# Mutating a nanobody against a PadR family regulator

The target was a PadR family transcriptional regulator from Cytophagales: MSLHLGVLEEIILIILLSKEETYGFDIAVEYESQFNQTISLPAIHVVLKRLEKKDLVSTRMGEPTQERGGKRKRLYKATSKGYEAARTLQEKRTELWKGVPSFNVAAQ

The starting binder was a nanobody, numbered sequentially along its chain: QVQLQESGGGLVQAGGSLRLSCVASGRAEGLYGRVWFRQAPGKERKFVAAIGDDYTVYAESVKGRFTISRDNAKNTVHLQMNSLKPEDTAVYYCHSYSDSDYDEYWGKGTQVTVSS

Predicted structure:
Amino acid sequence: MSLHLGVLEEIILIILLSKEETYGFDIAVEYESQFNQTISLPAIHVVLKRLEKKDLVSTRMGEPTQERGGKRKRLYKATSKGYEAARTLQEKRTELWKGVPSFNVAAQ
Amino acid sequence: QVQLQESGGGLVQAGGSLRLSCVASGRAEGLYGRVWFRQAPGKERKFVAAIGDDYTVYAESVKGRFTISRDNAKNTVHLQMNSLKPEDTAVYYCHSYSDSDYDEYWGKGTQVTVSS
């Protein structure tokens, strides 16, 4: 199991887990709405390719739709290995955070 | 290959309404959807609303006041903006991606000014 996910890889993987199966534009919209920051679709697709190579995400071609002139879109879904990787990392982050003391921003 | 053009901006009193349009031309049939961002002077660009194949998403600050809709026959997306507030003052940009995966498109923006 790979525990070395980049921050964007982890975020995109979690978005996929929450949505079951979706495509790059929907991932971009979710990221931008949650983080109020722009993200490029090429950057998302680079991350998705990396996740696919790690077997954390699978892909398939979806059905044609009228909205896109009959063109199909590539769909992505987190695998069970992807769930395990994300779950493990979340648990480790939670444990590390438990060691963070109260922080007095006024004294900084 | 694809051009996005916003229209419908202008000056309006607080509490008023405006309807923005984003028309896609060229090879627009491959676009995934439309996203509206806005940018106030000296601020970073912020998400406003998006429309995909079968869903819409709104920033919390505009929920209940703004409605995004699509007219696929005209390759046009509309943003109906009601109950406008001075903090809605910004340049509104229309944005999308094509199915060739790496082409993203932005309009030139349309100015919305809400006076108090």
């Amino acid at each position: 199991m790979s525990l070395h996910l980049g921050v964007l890889e982890e975020i995109i993987l979690i978005i996929l887990l929450s949505k079951e199966e979706t495509y790059g534009f929907d991932i971009a919209v979710e990221y931008e709405s949650q983080f109020n920051q722009t993200i490029s679709l090429p950057a998302i697709h680079v991350v998705l390719k990396r996740l696919e190579k790690k077997d954390l995400v699978s892909t398939r071609m979806g059905e044609p739709t009228q909205e896109r002139g009959g063109k199909r879109k590539r769909l992505y879904k987190a695998t069970s290995k992807g769930y395990e990787a994300a779950r493990t990392l979340q648990e480790k982050r939670t444990e590390l955070w438990k060691g963070v003391p109260s922080f007095n921003v006024a004294a900084q | 290959q694809v051009q996005l053009q916003e229209s419908g901006g202008g000056l309006v009193q607080a509490g008023g309404s405006l309807r923005l349009s984003c028309v896609a031309s060229g090879r627009a049939e491959g676009l995934y959807g439309r996203v509206w961002f806005r940018q106030a002077p000296g601020k970073e660009r912020k998400f406003v609303a998006a429309i995909g194949d079968d869903y819409t998403v709104y920033a919390e600050s505009v929920k209940g006041r703004f409605t995004i809709s699509r007219d696929n026959a005209k390759n046009t997306v509309h943003l109906q903006m009601n109950s406008l507030k001075p903090e809605d003052t910004a340049v509104y940009y229309c944005h999308s991606y094509s199915d060739s995966d790496y082409d993203e498109y932005w309009g030139k923006g349309t100015q919305v000014t809400v006076s108090s």

All structures and binding effects described here came from computation, not measurement.

1. The binder mutation E104→D, in CDR3, was predicted to outperform the starting design. The glutamate had only grazed target S40, whereas the shorter aspartate packed against it, perhaps fitting that loop better while keeping the charge. Binder F47 lost contact with target V29, and binder Y102 with target P42, so the contacts explained the gain only partly. This variant became the reference, the design to beat.

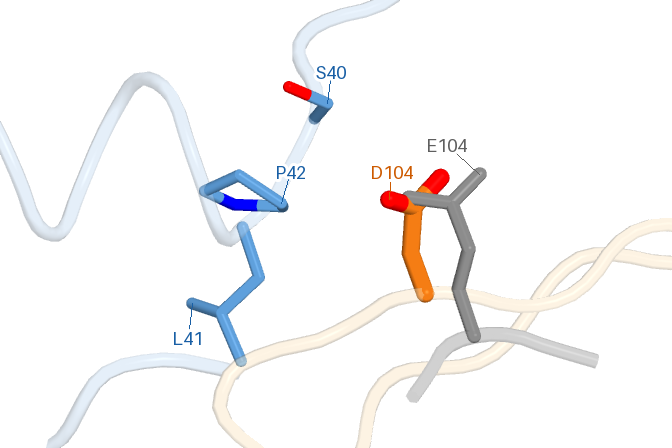
E104→D beside target S40, L41 and P42, with the old side chain gray, the new one orange and the target's residues blue. The close-ups each come from a single predicted structure, whose polar contacts are dashed; the description keeps to bonds found in a majority of the models.

2. Y55→D, in CDR2, was predicted to render the binder far less potent than the reference. The tyrosine had hydrogen-bonded to target D26, and the variant could not be placed on the target with confidence. An aspartate here would bring negative charge toward D26 and remove a large hydrophobic surface, either of which could be costly. The mutation was dropped.

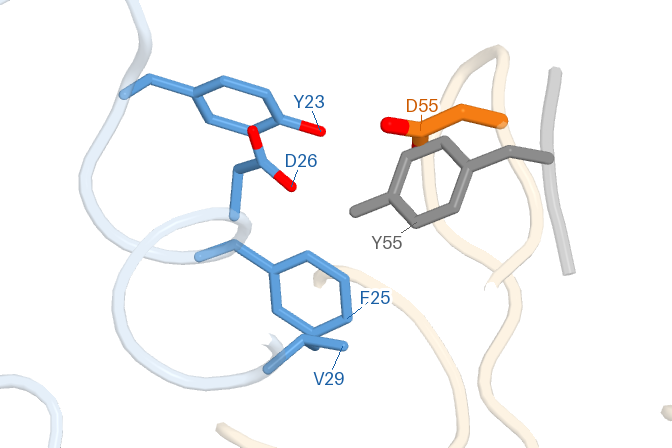
Y55→D with target Y23, F25, D26 and V29.

3. Swapping in L31→Y + G33→D + D53→K gave a far weaker binder in the prediction. In the reference, CDR1 residue L31 had no stable contact, its neighbor G33 brushed target F25, and D53 in CDR2 formed a salt bridge with target K73. No reliable complex emerged for the variant. A lysine facing K73 could be repelled, and an aspartate could crowd F25, but the effects were not separable. The reference was retained.

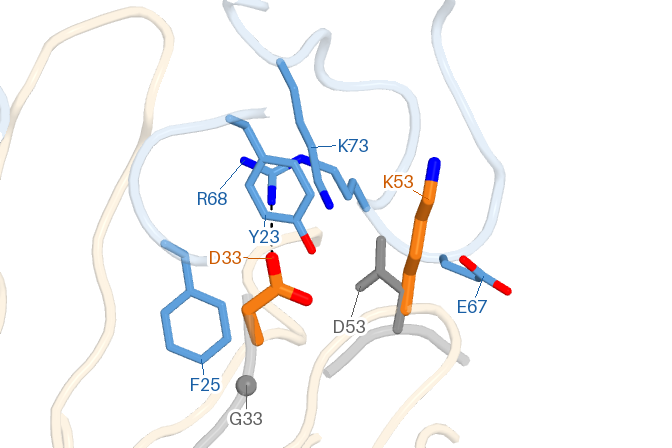
D53→K and G33→D near target Y23, F25, E67, R68 and K73.

4. Following D99→Q + D103→S + D104→H, the binder was expected to bind much less tightly. Of these CDR3 aspartates, D104 had packed on target S40, while the others lay lightly against target G24, L41 and P42. The variant's binding position was uncertain. Removing so much negative charge may have altered the loop's shape or its attraction to the target, and none of the mutations was kept.

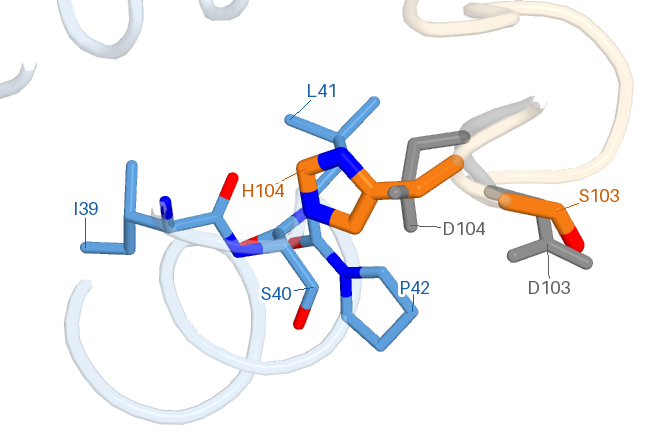
D104→H and D103→S near target I39, S40, L41 and P42, with the variant overlaid on the earlier design's pose.

5. With G33→P + V57→M in place, predicted binding was far worse. Binder G33 had skimmed target F25, and V57 in CDR2 had rested on target V29; afterward there was no trustworthy arrangement to inspect. Replacing glycine with proline sharply restricts the backbone and may have distorted CDR1, although the methionine could also have contributed. The reference stood.

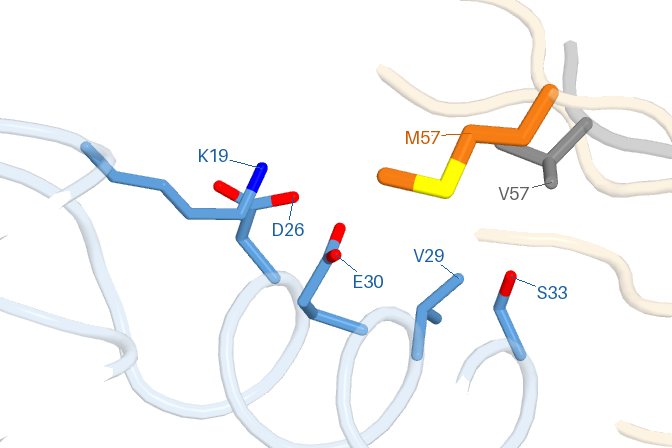
V57→M near target D26, V29, E30 and S33.

6. Adding Y55→F made little difference to computed binding. Without the hydroxyl, the hydrogen bond to target D26 disappeared, but the ring packed on target Y23, F25, D26 and V29. Elsewhere, binder D99 gained a salt bridge with target R68, while binder D104 left target S40. The hydrogen bond thus appeared dispensable when hydrophobic packing was available. The variant did not replace the reference.

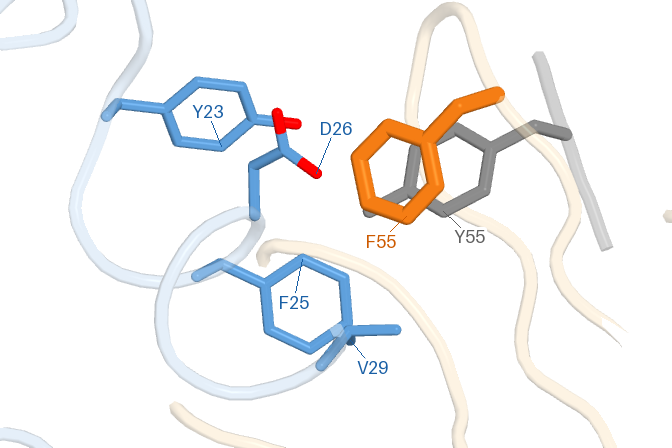
Y55→F among target Y23, F25, D26 and V29.

7. Y55→F + Y102→I was assessed as performing like the reference in the model. The binder's F55 packed as in the previous variant. In CDR3, Y102 had leaned on target H45, and the isoleucine lay against target P42 instead. One packing contact apparently substituted for another, suggesting that position 102 did not require an aromatic ring. Neither mutation was carried forward.

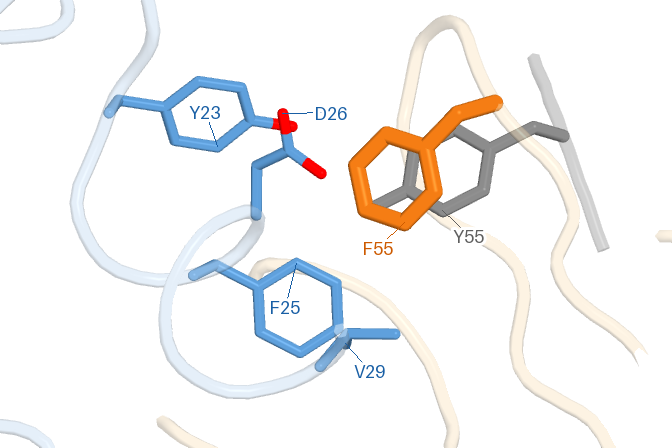
Y55→F, in the double mutant, with target Y23, F25, D26 and V29.

8. R34→V + D104→V rendered the binder far less potent in the prediction. CDR1 position 34 only brushed target F25, before and after. At binder position 104, valine gave up the packing on target S40 and merely grazed P42, and binder Y32 lost target Y23 and K73. The polar S40 may suit aspartate better than valine, but these modest contact changes did not fully explain so large a drop. The pair was discarded.

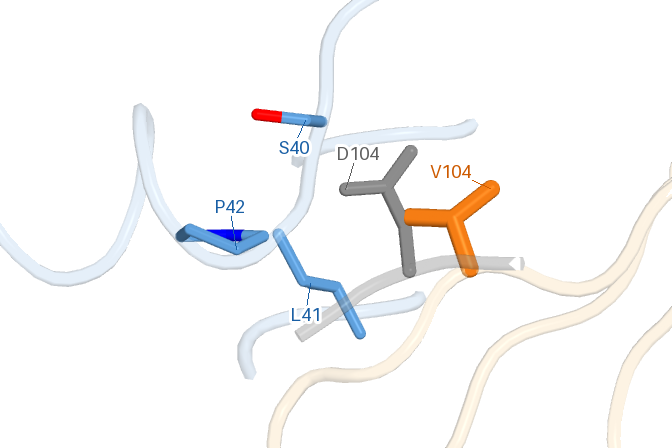
D104→V near target S40, L41 and P42.

9. Swapping in G33→R + R34→N + D53→E left a binder predicted to be weaker. The new R33 packed on target Y23 and F25 but put positive charge near target K73. Binder E53 kept the salt bridge to K73 while pressing against the acidic target E67, and binder N34 stayed marginal. Meanwhile, binder Y32 lost target Y23, F25 and K73. The arginine may have displaced that tyrosine, with the like-charge pairings adding to the cost. The reference was unchanged.

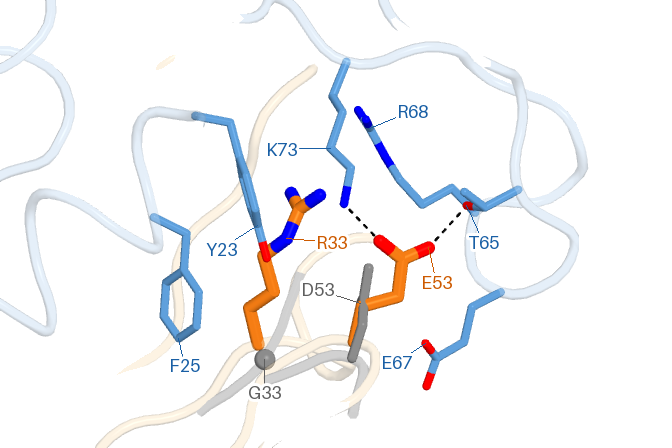
D53→E and G33→R with target Y23, F25, E67, R68 and K73.

10. Following D53→V, the binder was expected to bind about as tightly as the reference. The salt bridge to target K73 gave way to packing on target E67, and binder Y97 lost touch with target S40. Since this target loop carries both charges, an aspartate may gain little overall from sitting beside it. The salt bridge seemed expendable, but the valine was not adopted.

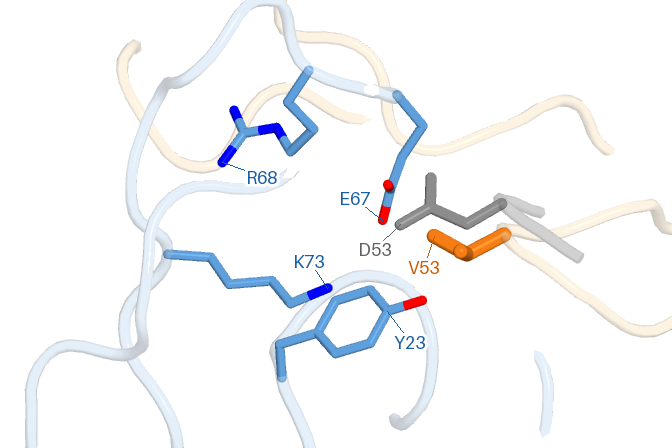
D53→V near target Y23, E67, R68 and K73.

11. With Y32→H + R34→D in place, modelled binding was worse. In CDR1, Y32 had packed on target Y23, F25, R68 and K73, whereas the smaller, more polar histidine only just reached target K71. Binder position 34 remained at the edge of target F25. Losing the tyrosine's broad contact was the likeliest cause, though the charge reversal at 34 could not be excluded. Both mutations were dropped.

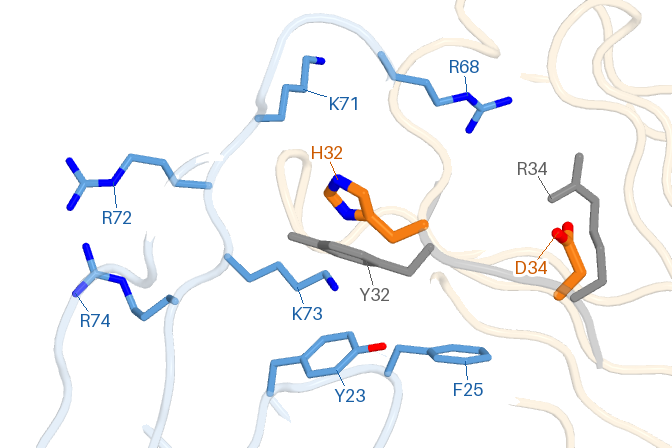
Y32→H and R34→D near target Y23, F25, R68, K71 and K73.

12. Adding Y102→W + D104→N weakened predicted binding. The tryptophan kept the tyrosine's contact with target H45 and added L41. The asparagine still packed on target S40 and also hydrogen-bonded to the backbone of L41. These added contacts did not explain the decline; the lost charge or the bulkier ring may have carried a cost. The reference remained.

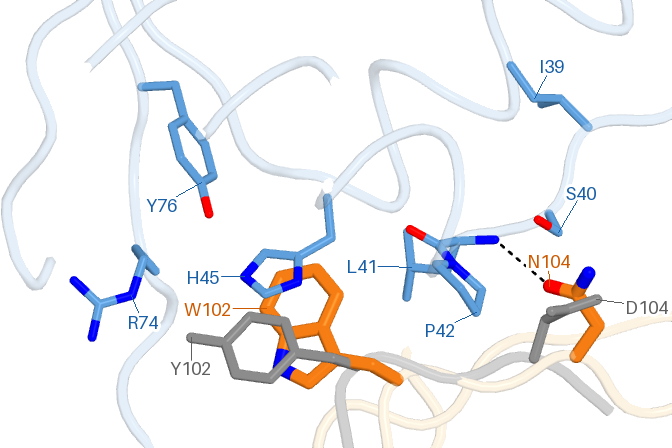
Y102→W and D104→N with target S40, L41, P42 and H45.

13. E29→Q + D104→V was predicted to underperform the reference by a wide margin. Binder E29, in CDR1, had made a backbone hydrogen bond with target K71, and binder D104 had packed on target S40. The variant had no dependable docked position. Its valine was shared with variant 8, which cast suspicion on that mutation, although it was never tested alone. Neither change was kept.

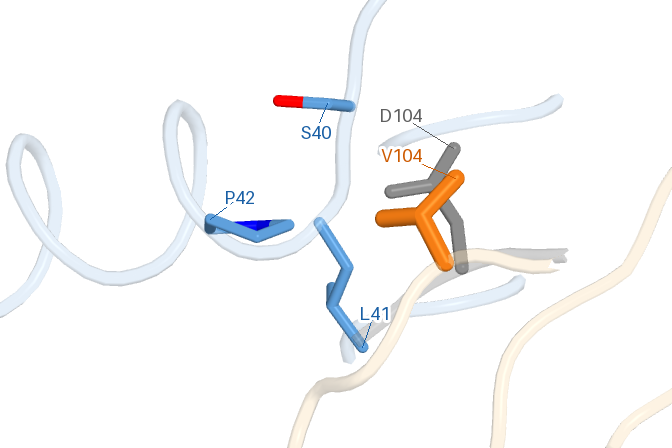
D104→V near target S40, L41 and P42, with the variant superimposed on the earlier design's pose.

14. I51→T + Y97→K rendered the binder more potent in the prediction. CDR2 position 51 only skimmed target F25 with either residue. In CDR3, K97 preserved the tyrosine's packing on target F25, A28 and L41 and its hydrogen bond to the I39 backbone. It lost target S40 but turned a hydrogen bond with target E32 into a salt bridge. Elsewhere, binder F47 regained target V29, and binder D53 lost its bridge to target K73. Lysine's hydrocarbon stem and charged tip plausibly suited this mixed site, though its effect was not isolated. This variant became the reference.

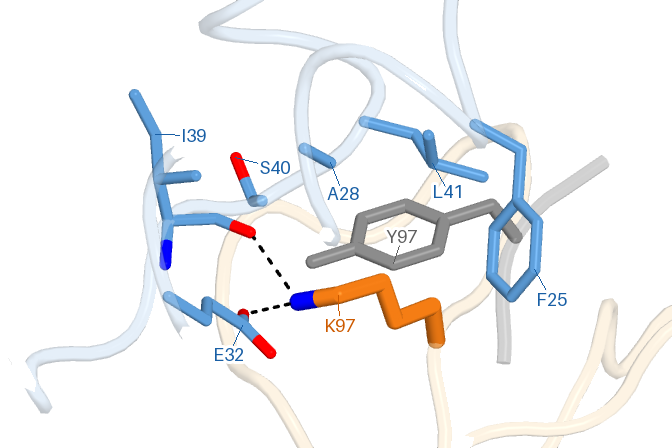
Y97→K with target F25, A28, E32, I39 and L41.

15. Swapping in Y55→H left predicted binding much like that of the new reference. Here the tyrosine had packed on target Y23, F25, D26 and V29 and hydrogen-bonded to D26. Histidine retained only the packing on Y23 and D26, while binder D54 gained a salt bridge with target K73 that may have compensated. Position 55 again tolerated a residue that was not acidic, and the reference stayed.

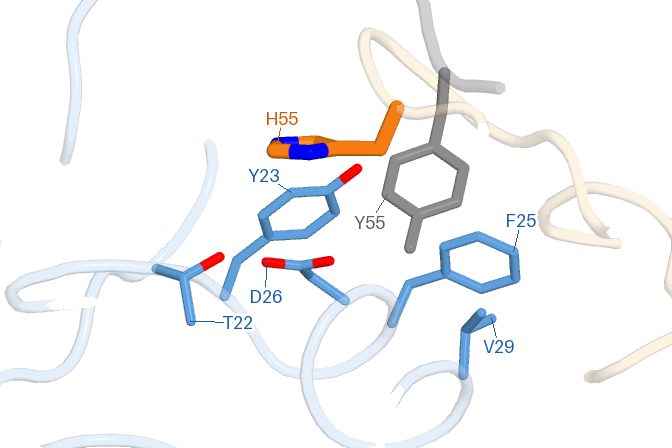
Y55→H beside target Y23, F25, D26 and V29.

16. Following S100→P + D101→E, the binder was expected to bind less tightly. In CDR3, S100 had brushed target P42, and D101 both S40 and P42; neither replacement held a lasting contact. Binder H95 also lost a hydrogen bond to target E32, binder Y102 left target A43, and binder F37 left target N36. These scattered losses suggested a shifted loop, possibly owing to the rigid proline. The pair was set aside.

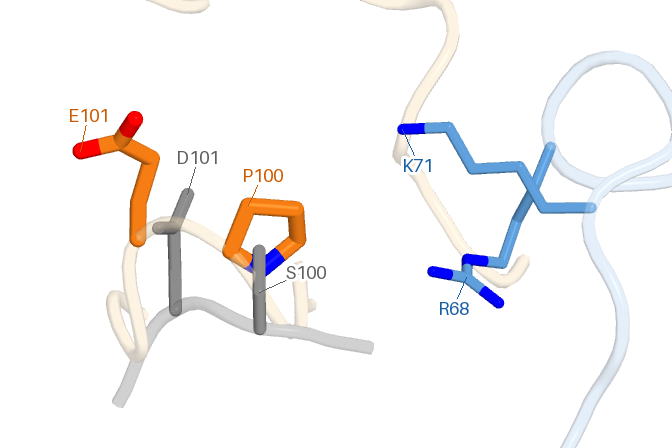
S100→P and D101→E with target R68 and K71, the old binder overlaid on the new pose.

17. With G33→A + V57→I + D101→E in place, computed binding was far worse. Binder V57 had packed on target V29, while G33 lightly touched target F25 and D101 target S40 and P42. No convincing complex was obtained, and those few contacts did not explain why such conservative mutations cost so much. Every variant that replaced G33 had lost ground, hinting that glycine's small size or flexibility mattered. The reference was retained.

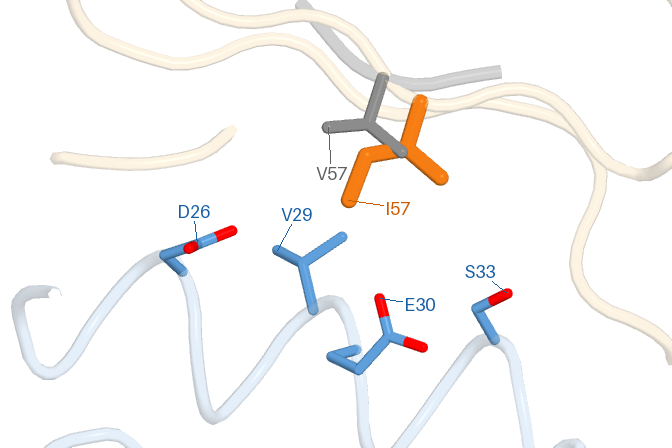
V57→I near target D26, V29, E30 and S33.

18. Adding R34→T + Y55→L + V57→K made predicted binding tighter. Binder T34 just touched target F25, where the arginine had no stable contact in this reference. Binder L55 gave up target Y23 and the hydrogen bond to D26 but still packed on F25, D26 and V29. Binder K57 kept the valine's contact with target V29, reached S33 and formed a salt bridge with E30. That new charge pair was a plausible source of the gain, although the mutations were only tested together. All were carried forward.

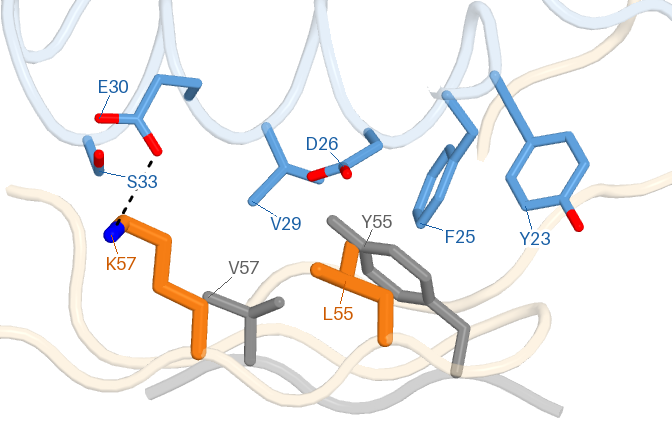
Y55→L and V57→K with target F25, D26, V29, E30 and S33.

The best design combined R34→T + I51→T + Y55→L + V57→K + Y97→K + E104→D. It was predicted to bind far better than the starting nanobody, with moderate confidence in the modelled interface.

Its sequence was: QVQLQESGGGLVQAGGSLRLSCVASGRAEGLYGTVWFRQAPGKERKFVAATGDDLTKYAESVKGRFTISRDNAKNTVHLQMNSLKPEDTAVYYCHSKSDSDYDDYWGKGTQVTVSS

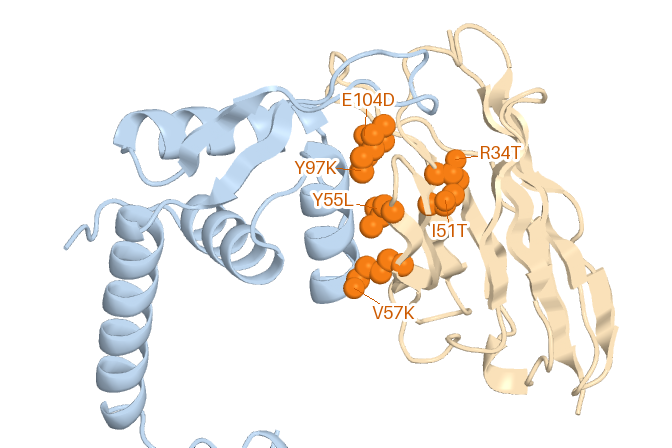
The whole final complex, with the target pale blue, the binder pale orange and the side chains that differ from the start as orange spheres.

The predictions favored a binder that covered the hydrophobic face of the target's helix at F25 and V29 and met the neighboring acids with positive charge. Lysines at binder positions 57 and 97 did both, packing along their stems and pairing with target E30 and E32, respectively, though each arrived with other mutations. Binder position 55 accepted tyrosine, phenylalanine, histidine or leucine, and did not need a hydrogen bond to target D26.

Around this core, the favored design kept binder Y32 against target F25, L41 and R68. Its framework residues F37 and F47, never mutated, covered the target from V29 to T38. Binder D53, D54 and D99 paired with target R68 or K73, although valine had served about equally well at 53. Aspartate was preferred to glutamate at binder position 104, even though it ended up near the like-charged target E32.

The clearest thing to avoid was aspartate at binder position 55, beside target D26. On evidence from combined mutations only, the predictions also disfavored replacing binder G33, shrinking Y32, removing the charge at 104, putting proline at 100, and placing positive side chains near target K73.